Scientist: The surface this nanobody covers is mostly β-strand, with adjoining loops, on the UPF0235 protein DEP26_05345 from the Parcubacteria group.

The target sequence is MILTLFVKPNARENAILEWVDKDTLKVSVKATPEKGKANKELIQFLSNEWNIPKSAIVITRGITAKIKQLTISNEYQKQLKQKHPS

The starting binder is EVQLVESGGGLVQPGGSLRLSCAASGVTAKNYVMGWFRQAPGKGREFVATHLNSAVIIRTNYADSVKGRFTISRDNAGNSVYLQMNSLRAEDTAVYYCLFHNLLPEDPRKPSRYWGQGTQVTVSS

This is the structural model for those sequences.
């Protein structure tokens, strides 16, 4: 399962701000954008939010950018689709 | 500021085709979505098709109800998007709205989303 994220760093809270379409979302993270801190906080936040292990979430593109491609392990795909409002 | 002008709506029989156009002006963003949403009477706006343009990924997405029948495309400059609608059904009857969504606005005081005025598509025998 492949998602595109638009990440707002230095935010007041970690949150899923909106789903732009079925595979694209905007998220905020409190961490600064430097040296992977925002990436680590993003993965931890989504792991908790979706109740899936951190190892199921891999940033496959855009490691240093505000625009990221995430790969989610397929075994959790149905669980995530039920959490996304259609 | 961004302005959107839709065209191409009309009345068509089931099984027919229409092509919607949306011309955008004032676009300076590099990371944006353009696409189509629709609203039937008494219902909310629903996703139809989107074209994502960004530095990392360029891709299209479709609602399951239109996949295989509708095709979104854009011109070379990216200032216009089109929706080719084939095999139209009565359920496709709606006002179709063009969306422009600036995904990483440089000025947060400006709107990130812009909507066109809508174009009516009616599928009726």

Numbering is sequential along each chain and follows no antibody scheme. How do the two meet?

Colleague: Every structure and outcome here is computed from models of the complex, and none is measured. The binder's CDR loops cover target Thr4, Phe6, Val20 and Ile67, while its framework meets target Asp21, Lys22 and Asp23. Each candidate carries binder edits and is compared with the parent sequence, the best design so far.

Scientist: What happens with methionine in place of Leu104, in CDR3?

Colleague: It is predicted to be tolerated. Like leucine, methionine rests against target Phe6, Lys66 and Ile67, so one hydrophobic chain seems to substitute for another. Without a gain, the parent sequence stays.

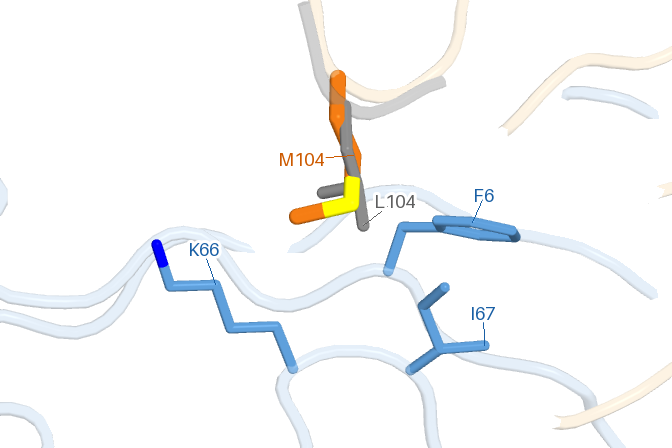
Methionine (orange) in place of Leu104 (gray), with target Phe6, Lys66 and Ile67 in blue. In every panel, a dashed line is a polar contact in that particular model; the text goes by what most predictions agree on, which may be fewer bonds.

Scientist: And serine in place of Ala55 with glutamate in place of Arg59, both in CDR2?

Colleague: The predicted effect is negative. Ala55 has no steady contact, but Arg59 hydrogen-bonds to target Thr4, Thr24 and the backbone of Asp23. The candidate cannot be placed reliably. An acid near Asp23 may be repelled, though either edit could contribute.

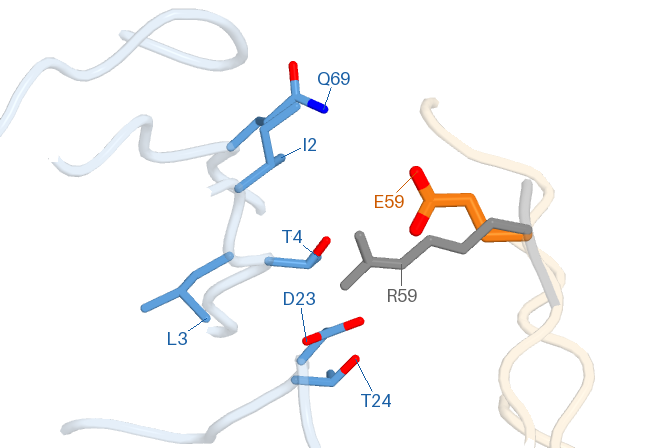
Glutamate in place of Arg59, laid onto the parent's pose near target Thr4, Asp23 and Thr24.

Scientist: What about leucine in place of Val56 in CDR2, plus aspartate in place of Asn102 in CDR3?

Colleague: The predicted effect is neutral. Leucine keeps valine's contact with target Arg61 and adds Ile67 and Lys68. Aspartate grazes target Lys26, where asparagine has no steady partner. Binder Ile57 loses target Gln69, perhaps offsetting these additions.

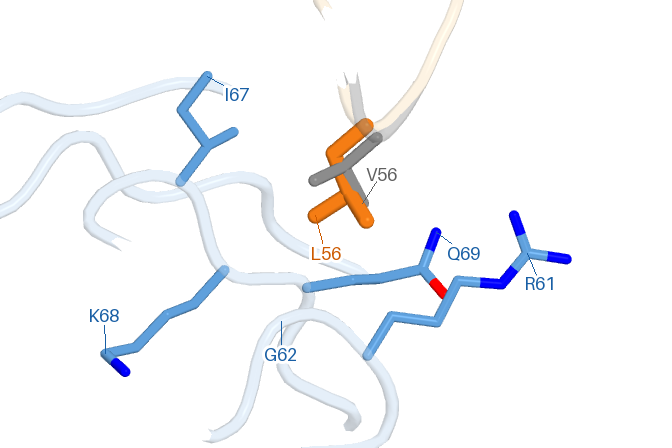
Leucine in place of Val56, with target Arg61, Ile67 and Lys68.

Scientist: How does serine in place of Arg59 fare?

Colleague: It is predicted to be damaging, and no dependable pose emerges. Serine is probably too short to reproduce arginine's hydrogen bonds to target Thr4, Asp23 and Thr24. Losing arginine is therefore costly even without introducing a negative charge.

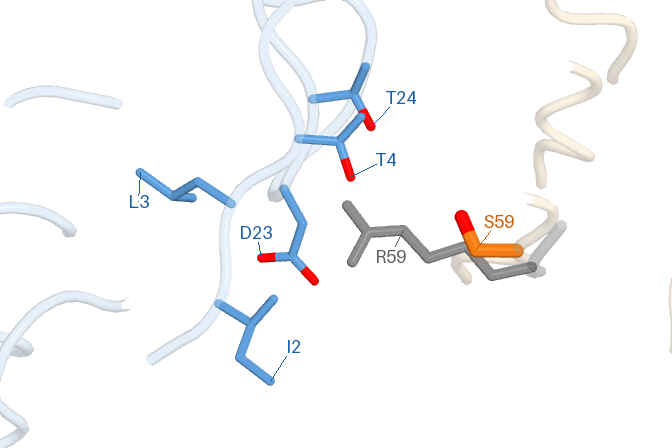
Serine in place of Arg59, with target Thr4, Asp23 and Thr24.

Scientist: And phenylalanine in place of Ser54, in CDR2?

Colleague: That has a negative predicted effect. The small serine sits against target Ile67, whereas the candidate's placement is uncertain. A hydrophobic neighbour might seem to invite a ring, but there may be no room for one.

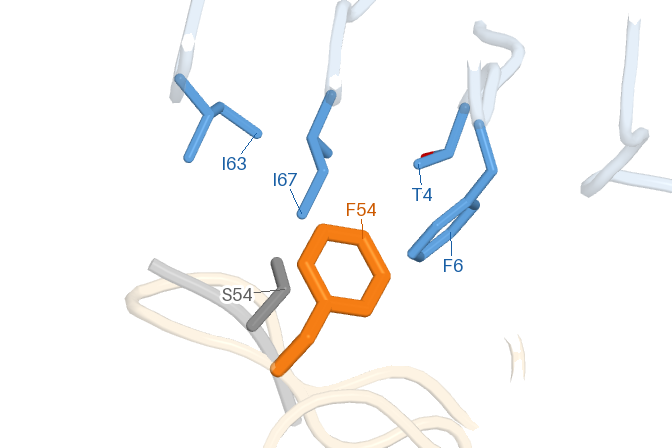
Phenylalanine in place of Ser54, near target Phe6 and Ile67.

Scientist: Suppose we have glutamate in place of Ile57, in CDR2, and phenylalanine in place of Leu104.

Colleague: The pair is predicted to be tolerated, without displacing the parent sequence. Glutamate trades isoleucine's packing against target Thr4 and Gln69 for hydrogen bonds to those polar residues. Phenylalanine retains leucine's contacts with target Phe6, Lys66 and Ile67.

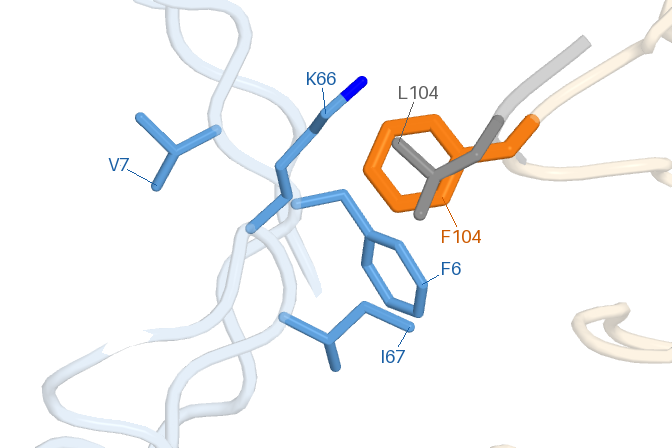
Phenylalanine in place of Leu104, with target Phe6, Lys66 and Ile67.

Scientist: What does threonine in place of Ile57 do?

Colleague: It makes little predicted difference. The shorter chain only brushes target Thr4 and Gln69. Elsewhere, binder Ser54, Val56 and Arg59 gain packing, while the framework loses some contacts with target Asp21 and Lys22, including a salt bridge. The changes may roughly cancel.

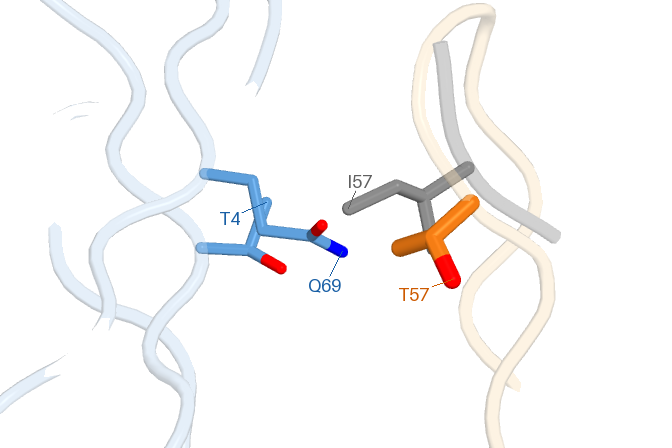
Threonine in place of Ile57, beside target Thr4 and Gln69.

Scientist: And leucine in place of Val56 by itself?

Colleague: The edit is predicted to be tolerated. Leucine again reaches beyond target Arg61 to Ile67 and Lys68, while binder Leu104 loses target Lys66. The wider contact brings no net gain, so the parent sequence is unchanged.

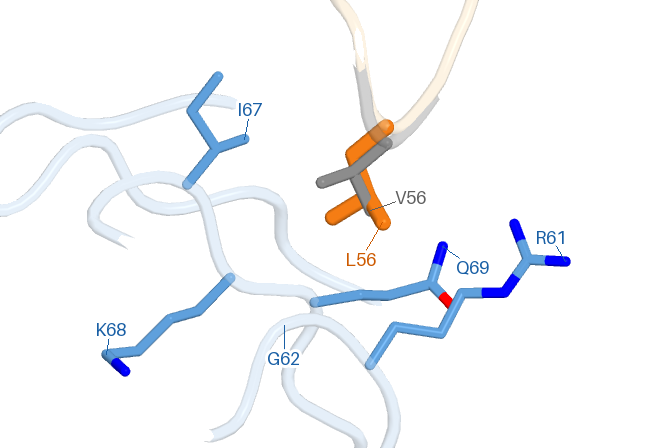
Leucine in place of Val56, near target Arg61, Ile67 and Lys68.

Scientist: What about asparagine in place of Leu52 with tyrosine in place of Ser54, both in CDR2?

Colleague: Together they are predicted to be damaging. Leu52 lies against target Thr4 and Phe6, and Ser54 against target Ile67, but the new contacts cannot be assigned. Lost hydrophobic packing, crowding by tyrosine, or both could be responsible.

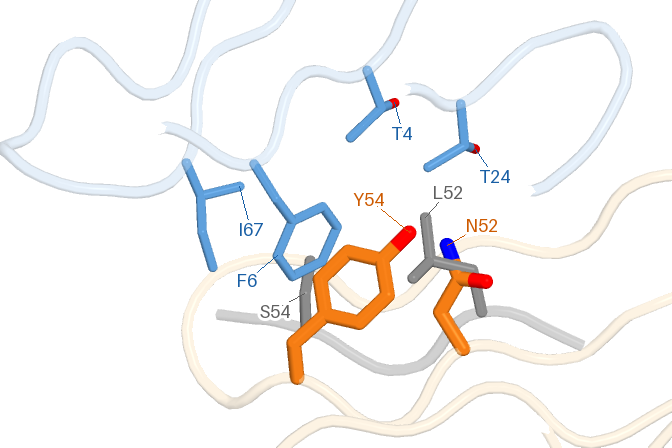
Asparagine in place of Leu52 and tyrosine in place of Ser54, with target Thr4, Phe6 and Ile67.

Scientist: Consider leucine in place of Asn31, in CDR1, with histidine in place of Ser54.

Colleague: The predicted effect is negative. Both original residues touch target Ile67, and the candidate has no trustworthy pose. Every ring at position 54 accompanies a setback, suggesting limited space, although the edit at 31 may share the blame.

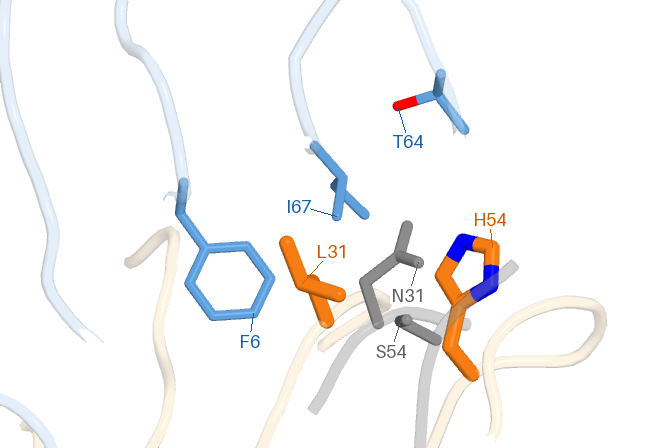
Leucine in place of Asn31 and histidine in place of Ser54, near target Phe6 and Ile67.

Scientist: How about leucine in place of Val56 with lysine in place of Arg113, in CDR3?

Colleague: This candidate is predicted to be advantageous and becomes the parent sequence. Where valine touches only target Arg61, leucine also meets Gly62, Ile67 and Lys68, and its backbone hydrogen-bonds to Arg61. Lysine preserves the salt bridge to target Glu18, while binder Ile57 loses target Gln69. Since leucine alone is neutral, the gain may come from lysine or from the combination.

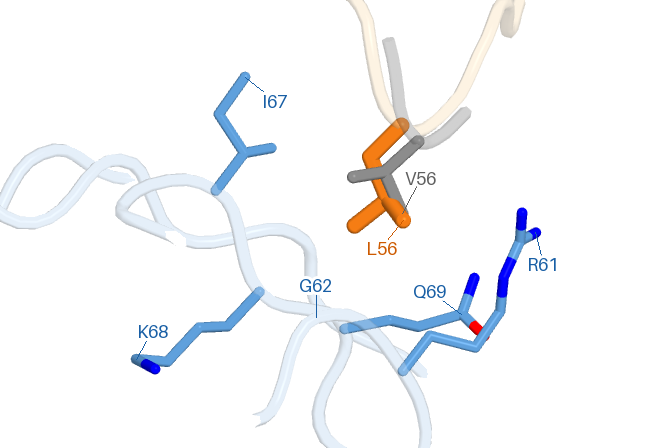
Leucine in place of Val56, with target Arg61, Gly62, Ile67 and Lys68.

Scientist: And tyrosine in place of Leu103, in CDR3?

Colleague: The edit is predicted to be damaging. Leucine nestles among target Phe6, Val20 and Lys26, whereas the arrangement with tyrosine is unresolved. The larger, rigid ring may not fit between them.

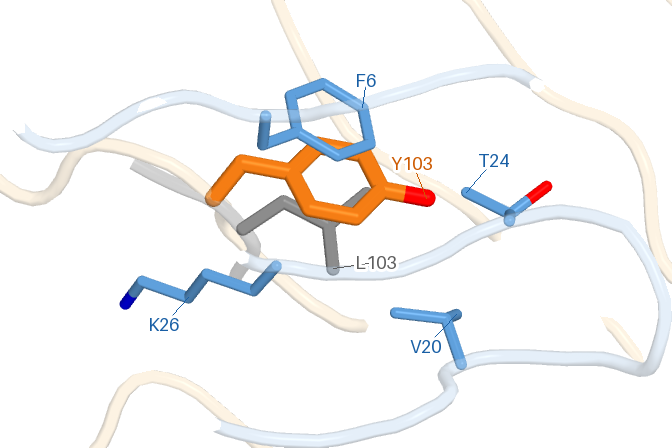
Tyrosine in place of Leu103, with target Phe6, Val20 and Lys26.

Scientist: What of tyrosine in place of Val33, in CDR1, with isoleucine in place of Leu104?

Colleague: Their predicted effect is negative. In the parent sequence, Val33 touches target Val20, and Leu104 touches target Phe6 and Ile67. Tyrosine's bulk or isoleucine's branching near the backbone could disturb that fit, but the pose is too uncertain to say.

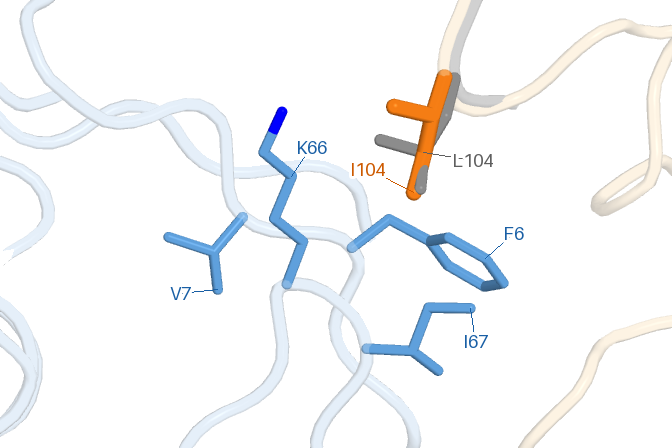
Isoleucine in place of Leu104, near target Phe6 and Ile67.

Scientist: What happens with glycine in place of Leu103?

Colleague: The predicted effect is positive, and glycine joins the parent sequence. Leucine's packing gives way to a hydrogen bond from the glycine backbone to target Lys26. Binder Val33, Phe47 and Thr50 gain packing against target Phe6, Lys22 and Asp21 respectively, though binder Leu56 loses much of its own. Removing the side chain may let the binder settle differently.

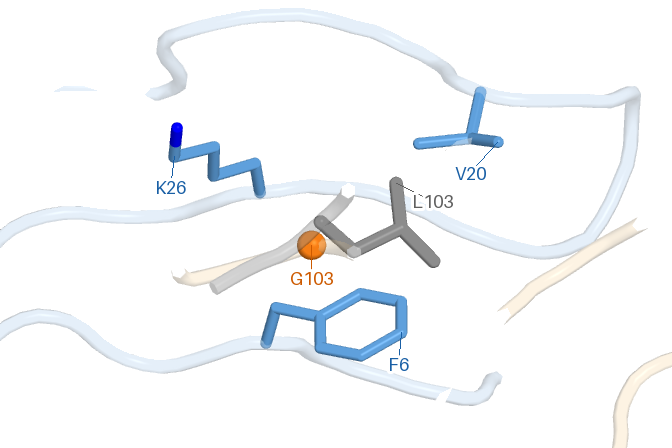
Glycine in place of Leu103, with target Phe6, Val20 and Lys26.

Scientist: And asparagine in place of His101 with arginine in place of Lys113, both in CDR3?

Colleague: They are predicted to be tolerated, and neither is carried forward. Asparagine keeps histidine's hydrogen bond to target Glu18 and its contact with Val20, while arginine pairs with Glu18 as lysine does. Binder Asn61 and Tyr62 lose contacts with target Lys22. Either positive side chain seems workable at 113.

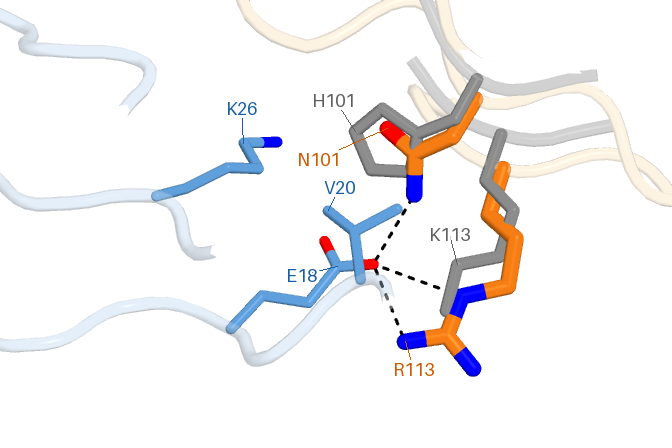
Asparagine in place of His101 and arginine in place of Lys113, with target Glu18, Val20 and Lys26.

Scientist: How about threonine in place of Ile57 with tyrosine in place of Gly103?

Colleague: That is predicted to be severely damaging. In the parent sequence, Ile57 meets target Lys68 and Gln69, and Gly103 bonds to target Lys26. The candidate cannot be positioned with confidence. Crowding by tyrosine would fit the earlier result at 103, but threonine's share in this background is unknown.

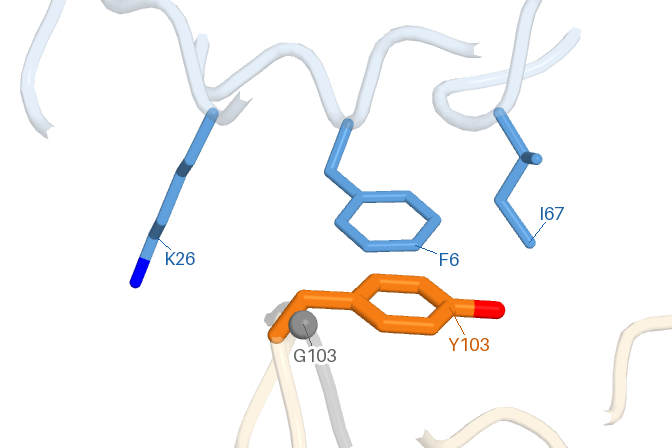
Tyrosine in place of Gly103, near target Phe6, Lys26 and Ile67.

Scientist: What about asparagine in place of His101 with aspartate in place of Asn102?

Colleague: The pair is predicted to be advantageous, and both enter the parent sequence. Asn101 retains contact with target Glu18 and Val20 and adds a hydrogen bond to Lys26. Position 102, previously without a steady partner, bonds to that lysine through its backbone, while the bond from binder Gly103 disappears. Binder Asn61 gains a hydrogen bond to target Asp23, and binder Asn31 loses target Ile67. Aspartate's charge may suit the lysine, but no salt bridge appears, and neither edit earns sole credit.

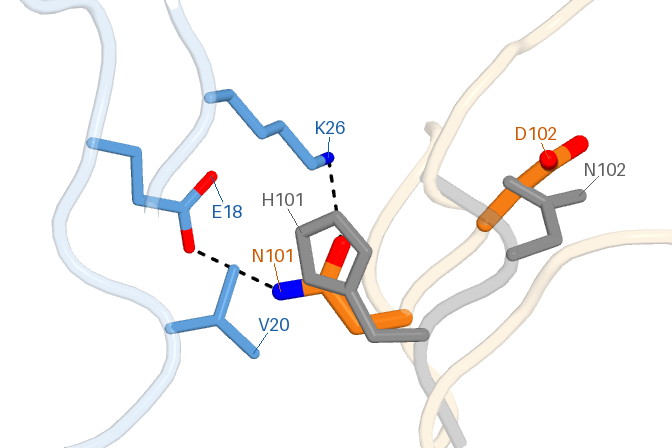
Asparagine in place of His101 and aspartate in place of Asn102, with target Glu18, Val20 and Lys26.

Scientist: And glutamate in place of Leu104?

Colleague: Its predicted effect is negative, so leucine stays. Leucine lies against target Phe6 and Lys66, whereas glutamate loses the ring and only skims the lysine. An opposite charge nearby apparently cannot replace hydrophobic packing.

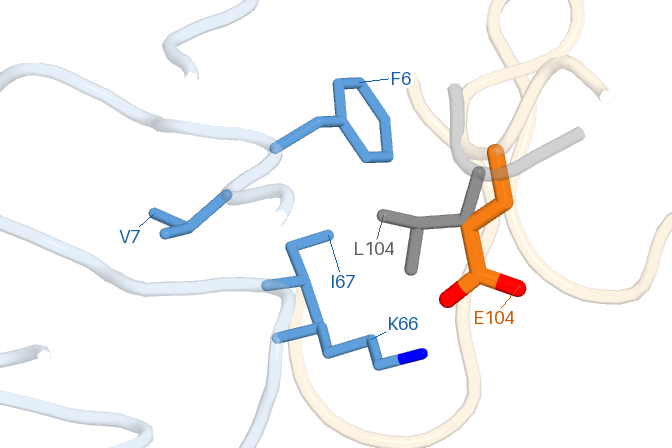
Glutamate in place of Leu104, with target Phe6 and Lys66.

Scientist: Which design is best overall?

Colleague: The one carrying Leu56, Asn101, Asp102, Gly103 and Lys113. Their combined predicted effect relative to the start is strongly positive, and the interface is modelled with confidence.

Its sequence is EVQLVESGGGLVQPGGSLRLSCAASGVTAKNYVMGWFRQAPGKGREFVATHLNSALIIRTNYADSVKGRFTISRDNAGNSVYLQMNSLRAEDTAVYYCLFNDGLPEDPRKPSKYWGQGTQVTVSS

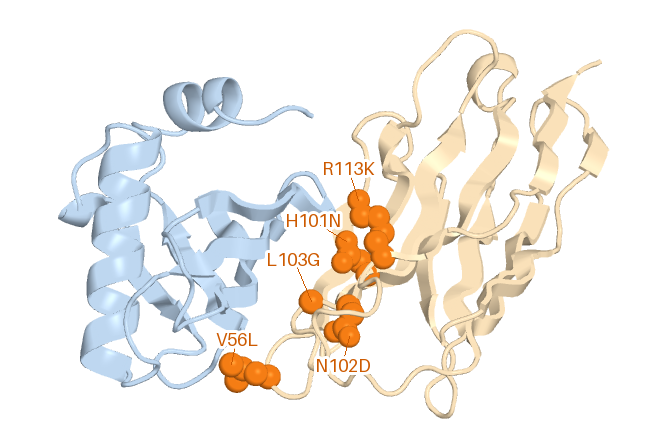
The whole final complex, with the target pale blue, the binder pale orange and side chains that differ from the start as orange spheres.

Scientist: So what does this target want from a binder?

Colleague: The predictions favor hydrophobic cover over target Phe6, Val20 and Ile67, supplied by binder Val33, Leu52, Leu56, Ile57 and Leu104. There is some latitude, with methionine or phenylalanine at 104 and polar residues at 57 appearing in tolerated candidates.

Around that patch, they favor polar partners: binder Arg59 reaching target Thr4 and Asp23, binder Thr50 and Asn61 bonding to target Asp21, and a positive side chain at 113 for target Glu18. In CDR3, they prefer glycine at 103, with Asn101 and the Asp102 backbone engaging target Lys26.

They argue against rings at binder positions 54 and 103, a short or acidic replacement for Arg59, and glutamate at 104, where a nonpolar side chain appears better suited to target Phe6.